Scientist: The target is a bacterial protein containing a LysR substrate-binding domain, and the binder is a nanobody, numbered sequentially along its chain.

The target sequence is MIKAEFGMIDEIDPKKDYSAYEPQNYHCIAIDDDLYLNAWWPKLLLMQTYFHSLDHPSQALARHGVTLIPPRSLPAFQEIVLSDRRINQDDQLVDLALKIQAAIDNQKFMIHYGV

The starting nanobody is QVQLVESGGGLVQAGDSLRLSCAASGRTDRIYNMAWFRQAPGKEREFVAAILLLTRRTYYADSVRGRFTISKDNAKNTVNLRMNSLKSEDTAIYYCAASREIVVRPDDFLRAIWYWGQGTQVTVSS

This is the structural model for those sequences.
């Protein structure tokens, strides 16, 4: 199974290109891409995001490369995760929901690494 | 094992307000939802309000929406139900409940697995 990674950016740098693979810098957790992210895809398409940097507006989560998820989009992402019927069978989904909520509460960007 | 103790019930008049509290103790790690249910004599237990502790998102039955408010007091590890504009049909035993399940859909609250308190009587006279 292929894992996507999700972390939190303590302080977004509007000039930085985030394309380098450095998940340890953002305290990333891993989520099964094939089982969960594929199922979420129709709802993810409605989320505004950025690809690699704030200069590149995008939607959803990139399958390859880096997505930045702005605080304004995190409530929608949280709804997607909490509404997954498997939420109570997979501690990774609960961990993701906790991380999303922390980012919401602190008004921080999240970072996503695709395959 | 989780123990839940309700307090704050009593006899009030229609239009009054009342505040119920629920203190949780024991193994409260991985409690994700807390809720209030009620049961009037001869009726099935019904959902009143719930809070998802992770997000503080709240849920209400239609019959109490706009009149009742559920909240969490983190300092005291209690969940409160403020009941405003009470009506005679609010008369019931109110039960605090806690779940290790994340429950976000109204139809799922009755199907979830709950730990139950002993209940507190609320009586609303006209």
């Amino acid at each position: 199974m292929i894992k996507a990674e999700f972390g939190m950016i303590d302080e977004i740098d509007p000039k930085k290109d985030y394309s380098a693979y450095e998940p340890q810098n953002y305290h990333c957790i891993a989520i099964d891409d094939d089982l969960y992210l594929n199922a979420w895809w129709p709802k993810l398409l409605l989320m505004q995001t950025y690809f690699h940097s704030l200069d590149h507006p995008s939607q959803a989560l990139a399958r390859h490369g880096v997505t930045l998820i702005p605080p304004r989009s995190l409530p929608a992402f949280q709804e997607i995760v909490l509404s997954d019927r498997r939420i109570n069978q997979d501690d990774q989904l609960v961990d993701l929901a906790l991380k999303i909520q922390a980012a919401i509460d602190n008004q921080k960007f999240m970072i996503h690494y695709g395959v | 094992q989780v123990q839940l103790v309700e307090s704050g019930g009593g006899l009030v008049q229609a239009g009054d307000s009342l505040r119920l509290s629920c203190a949780a103790s024991g193994r409260t790690d991985r409690i994700y939802n807390m809720a209030w249910f009620r049961q009037a004599p001869g009726k099935e237990r019904e959902f009143v309000a719930a809070i998802l502790l992770l997000t503080r998102r709240t849920y209400y039955a239609d019959s109490v929406r706009g009149r009742f408010t559920i909240s969490k007091d983190n300092a005291k590890n209690t969940v409160n139900l403020r009941m405003n504009s009470l009506k005679s049909e609010d008369t019931a035993i109110y039960y605090c409940a806690a779940s290790r399940e994340i429950v976000v859909r109204p139809d799922d609250f009755l199907r979830a697995i709950w730990y139950w308190g002993q209940g507190t009587q609320v009586t609303v006279s006209s």

What is the site like?

Colleague: It is mostly helical, mixing the target's nonpolar Leu82, Ile87, Val94 and Leu98 with polar residues such as Gln78, Asn88 and, in a loop, Arg85. All structures and binding changes here are computed, not measured. Each variant is compared with the parent sequence, the best design so far.

Scientist: What does tyrosine in place of the binder's Leu52 do to binding?

Colleague: Predicted binding becomes much weaker. Leu52, in CDR2, rests against the target's Leu82, whereas the tyrosine variant cannot be placed reliably. The larger, more polar ring probably fits that spot poorly.

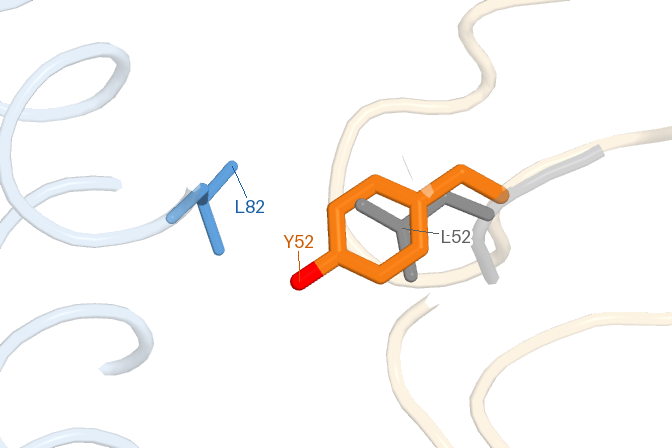
Tyrosine in place of Leu52 near the target's Leu82, with the old side chain gray, the new one orange and target residues blue. Here and below, any dashes link polar atoms that lie close in one sampled model; the text counts only contacts that most of the models share.

Scientist: Do valine in place of Tyr32 and tryptophan in place of Leu54 make the binder stick better?

Colleague: No, predicted binding is far worse. Tyr32 in CDR1 meets the target's Val94, and Leu54 in CDR2 meets its Ala97, Leu98 and Gln101. The variant has no dependable placement. Lost contact or added bulk could each be responsible.

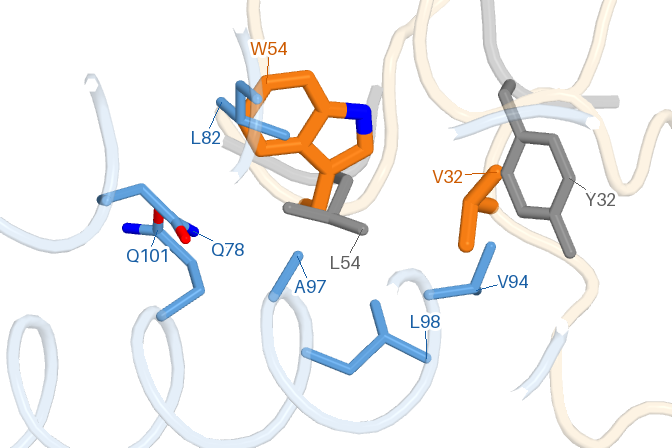
Tryptophan in place of Leu54 and valine in place of Tyr32, with the target's Val94, Ala97, Leu98 and Gln101.

Scientist: With serine in place of Arg56 and leucine in place of Arg111, is binding tighter or looser?

Colleague: Neither; it is predicted to be about the same. CDR2 loses the salt bridge from Arg56 to the target's Asp105, while position 111 in CDR3 makes no lasting contact either way. The parent sequence stays.

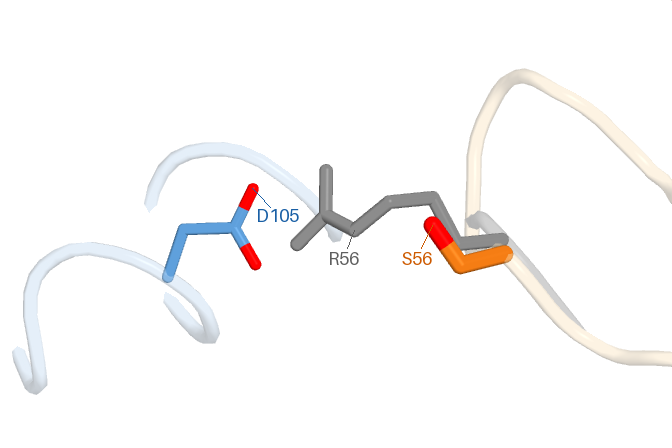
Serine in place of Arg56, with the target's Asp105.

Scientist: Are leucine in place of Thr55 and histidine in place of Arg57 deleterious?

Colleague: Yes, strongly so in the prediction. In CDR2, position 55 trades the target's Gln101 for Leu82, position 57 loses its salt bridge to Glu79, and the binder's Leu54 leaves Ala97. The loop may sit less well, though neither replacement can be singled out.

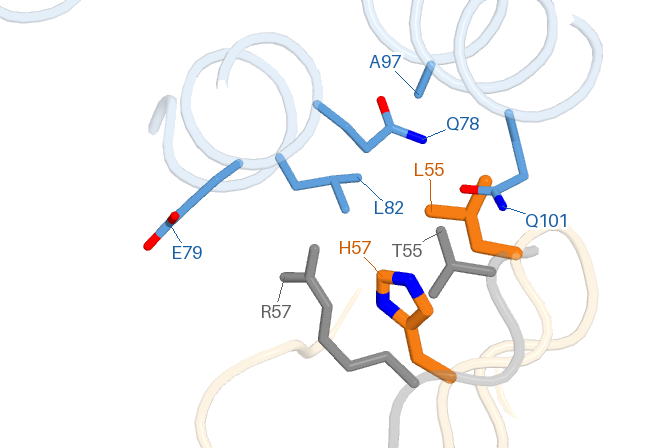
Leucine in place of Thr55 and histidine in place of Arg57, with the target's Glu79, Leu82, Ala97 and Gln101.

Scientist: True or false: glycine in place of Arg56 strengthens binding.

Colleague: False; modelled binding is essentially unchanged. The bridge to the target's Asp105 goes again, while the binder's Ile102 gains contact with Leu82. That bridge seems dispensable, as exposed ion pairs often are.

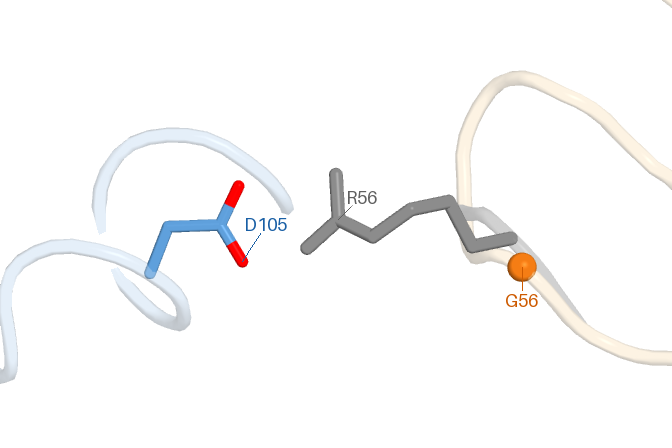
Glycine in place of Arg56, with the target's Asp105.

Scientist: What is the consequence of glutamate in place of Asp108?

Colleague: Almost none is predicted. Asp108 in CDR3 only grazes the target's Arg85, and glutamate makes no persistent contact, so there is apparently little to lose.

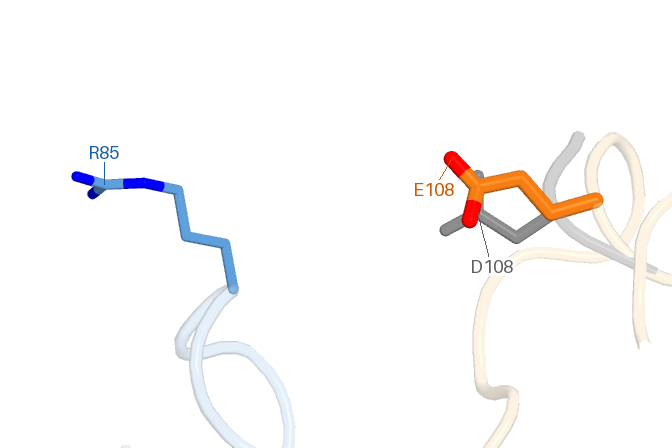
Glutamate in place of Asp108, with the target's Arg85.

Scientist: Do tyrosines in place of Thr55 and Asp108 help the binder stick?

Colleague: No, computed binding is much worse, and the binder's position becomes uncertain. Thr55 lies against the target's Gln101 and Asp108 near Arg85. Either ring might crowd the interface.

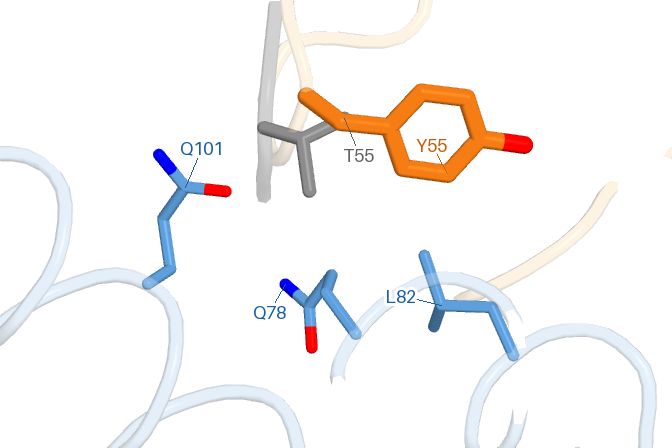
Tyrosine in place of Thr55, with the target's Gln78, Leu82 and Gln101.

Scientist: Does the variant with valine in place of Ile102 and phenylalanine in place of Arg105 bind more tightly or more loosely?

Colleague: More tightly, by prediction, so it becomes the parent sequence. In CDR3, valine keeps the contact with the target's Ile87 and the backbone hydrogen bond to Asn88, but loses Val94. Arg105 puts a positive charge beside the target's Arg85, whereas phenylalanine lies against Arg85 and Ser83 uncharged. Relieving that repulsion plausibly helps, although the replacements are not separated here.

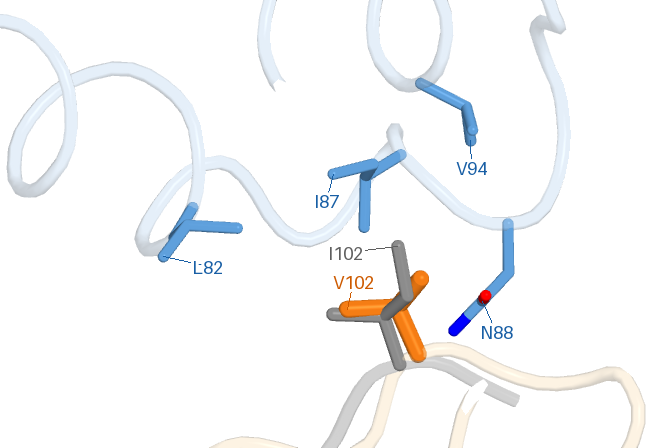
Valine in place of Ile102, with the target's Leu82, Ile87, Asn88 and Val94.

Scientist: Is it harmful to put asparagine in place of Thr55 and threonine in place of Arg57?

Colleague: No, it is predicted to be advantageous, and both carry forward. Position 55 swaps its contact with the target's Gln101 for a hydrogen bond to Gln78, while position 57 gives up the bridge to Glu79. Pairing two amides may help, and that bridge is apparently not essential.

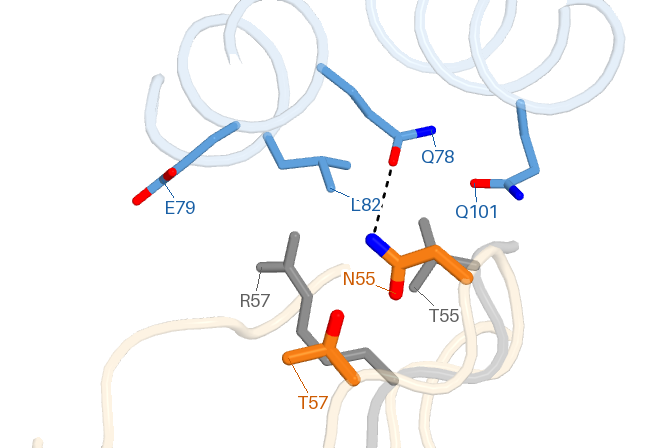
Asparagine in place of Thr55 and threonine in place of Arg57, with the target's Gln78, Glu79 and Gln101.

Scientist: True or false: valine in place of Asn55 strengthens binding.

Colleague: False; predicted binding gets much weaker. Valine touches the target's Gln78, Leu82 and Gln101, but its side chain cannot hydrogen bond. The binder's Leu54 also leaves Ala97. Together with the leucine and tyrosine variants, this suggests position 55 prefers a small polar residue.

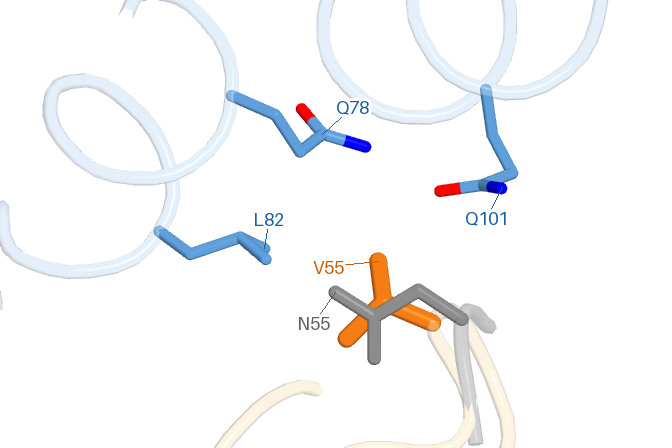
Valine in place of Asn55, with the target's Gln78, Leu82 and Gln101.

Scientist: What happens with glutamine in place of Val102 and asparagine in place of Phe105?

Colleague: Modelled binding weakens sharply, and no reliable arrangement emerges. Polar amides probably substitute poorly for the nonpolar surfaces lying against the target's Ile87, Ser83 and Arg85, though either replacement could dominate.

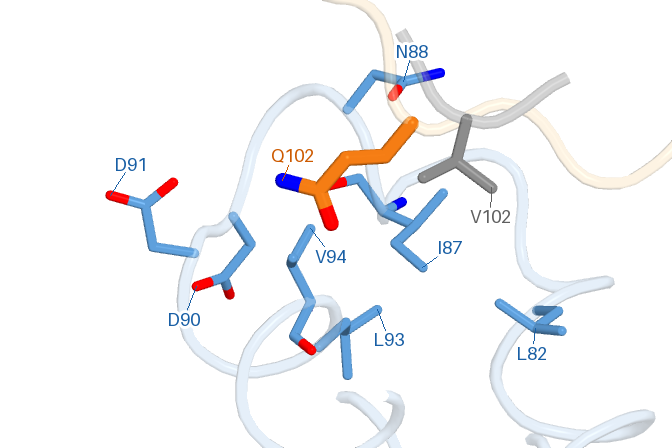
Glutamine in place of Val102, laid onto the earlier design's pose, with the target's Leu82, Ile87, Asn88 and Val94.

Scientist: Does isoleucine in place of Leu54 make the binder stick better?

Colleague: Yes, predicted binding improves, giving a new parent sequence. Leucine reaches the target's Ala97, Leu98 and Gln101, while isoleucine keeps only Leu98. The contacts don't explain the gain; perhaps branching nearer the backbone suits the loop.

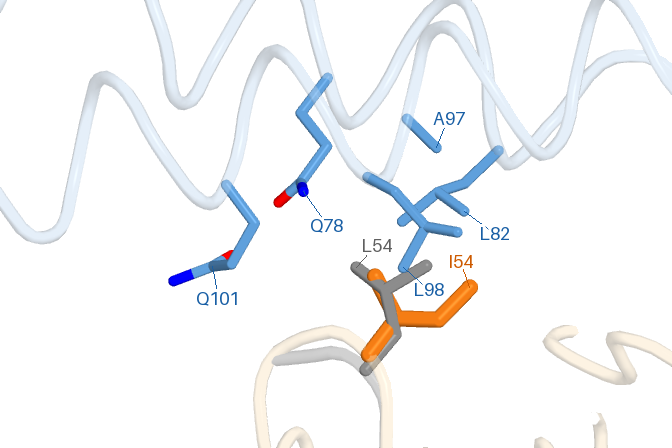
Isoleucine in place of Leu54, with the target's Ala97, Leu98 and Gln101.

Scientist: Is binding tighter or looser with isoleucine in place of Val102 and glutamate in place of Asp107?

Colleague: Neither; the prediction is about level, so the parent sequence stays. Isoleucine adds the target's Leu82 and Val94 while keeping Ile87 and Asn88. Glutamate, in CDR3, forms a salt bridge to Arg85 where aspartate has no stable contact. Extra contacts need not bring a gain.

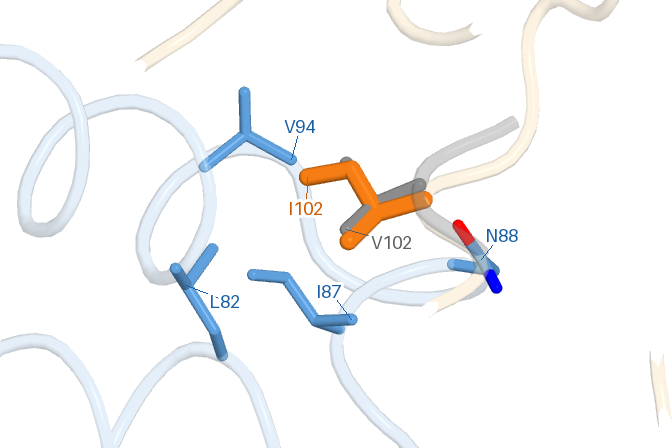
Isoleucine in place of Val102, with the target's Leu82, Ile87, Asn88 and Val94.

Scientist: Are valine in place of Tyr32 and tryptophan in place of Val102 deleterious?

Colleague: Yes, predicted binding is weaker. Position 32 loses the target's Val94. Tryptophan keeps the backbone hydrogen bond and spreads across Leu82, Ile87, Asn88 and Val94. The binder's Ile54 gains Gln101, but its Leu52 loses Leu82 and its Glu101 loses Asn88. The big ring may displace its neighbors, or losing tyrosine may be the cost.

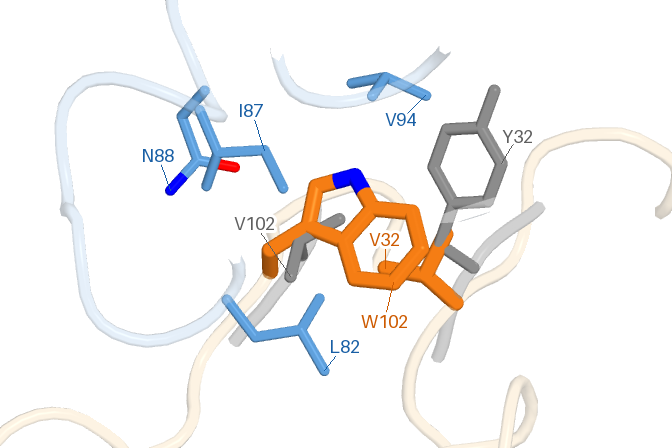
Tryptophan in place of Val102 and valine in place of Tyr32, with the target's Leu82, Ile87, Asn88 and Val94.

Scientist: True or false: histidine in place of Arg56 with proline in place of Val102 strengthens binding.

Colleague: False; computed binding is far weaker, with no trustworthy placement. Arg56 has no lasting contact in this parent sequence and tolerates other replacements, so proline is the likelier cause. It restricts the backbone and lacks an amide hydrogen, which could disrupt the bond to the target's Asn88.

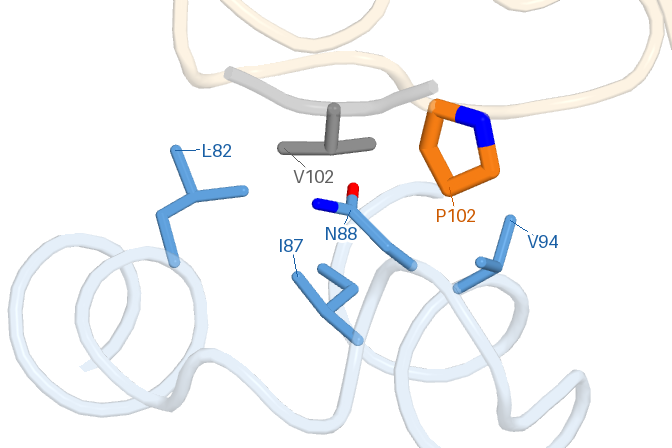
Proline in place of Val102, with the target's Leu82, Ile87, Asn88 and Val94.

Scientist: What effect do lysine in place of Glu101 and tyrosine in place of Ile113 have?

Colleague: Predicted binding hardly changes, and neither is kept. In CDR3, lysine rests against the target's Asn88 as glutamate does, suggesting that the sign of the charge matters little. Position 113 has no regular target contact either way.

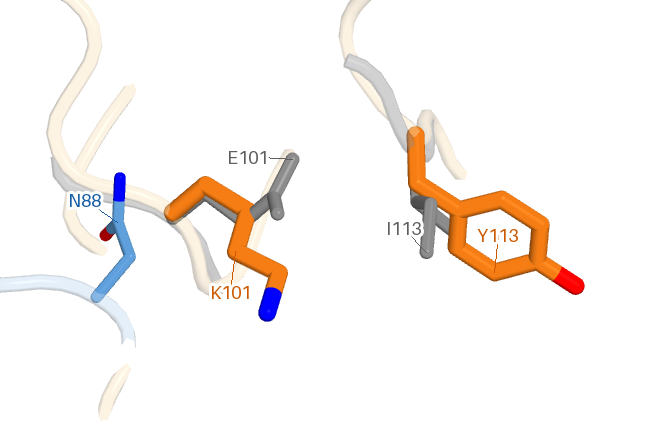
Lysine in place of Glu101 and tyrosine in place of Ile113, with the target's Asn88.

Scientist: Which design is best overall?

Colleague: The one carrying Ile54, Asn55, Thr57, Val102 and Phe105. It is predicted to bind far better than the starting nanobody, with a confidently modelled interface in which its Asp108 forms a salt bridge to the target's Arg85.

Its sequence is QVQLVESGGGLVQAGDSLRLSCAASGRTDRIYNMAWFRQAPGKEREFVAAILLINRTTYYADSVRGRFTISKDNAKNTVNLRMNSLKSEDTAIYYCAASREVVVFPDDFLRAIWYWGQGTQVTVSS

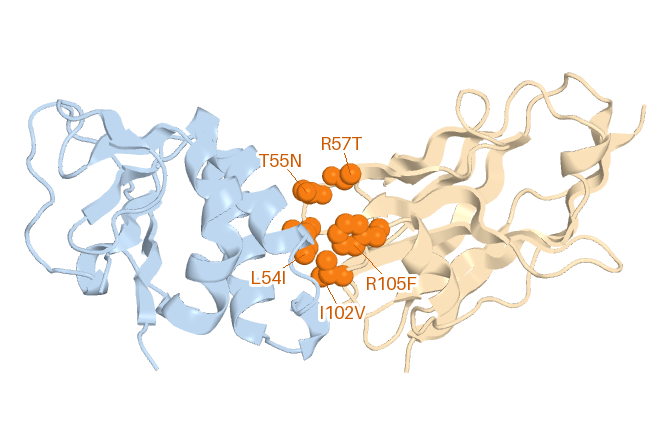
The final complex, with the target pale blue, the binder pale orange and side chains that differ from the start as orange spheres.

Scientist: So what does this target want from a binder?

Colleague: The predictions favor moderately sized nonpolar side chains against its helices: the binder's Leu52 and Val104 on Leu82, Ile54 on Leu98, and valine or isoleucine at 102 on Ile87, with a backbone hydrogen bond to Asn88. They also favor a small polar residue at 55, best asparagine facing Gln78. Tyr32 on Val94 and an uncharged ring at 105 beside Ser83 and Arg85 belong to the preferred design, though neither is varied alone. The salt bridges from 56 and 57 look optional.

Avoid tyrosine at 52 and valine at 55. Paired replacements also caution against large rings at 54, 55 and 102, leucine at 55, proline or glutamine at 102, and a positive charge beside the target's Arg85.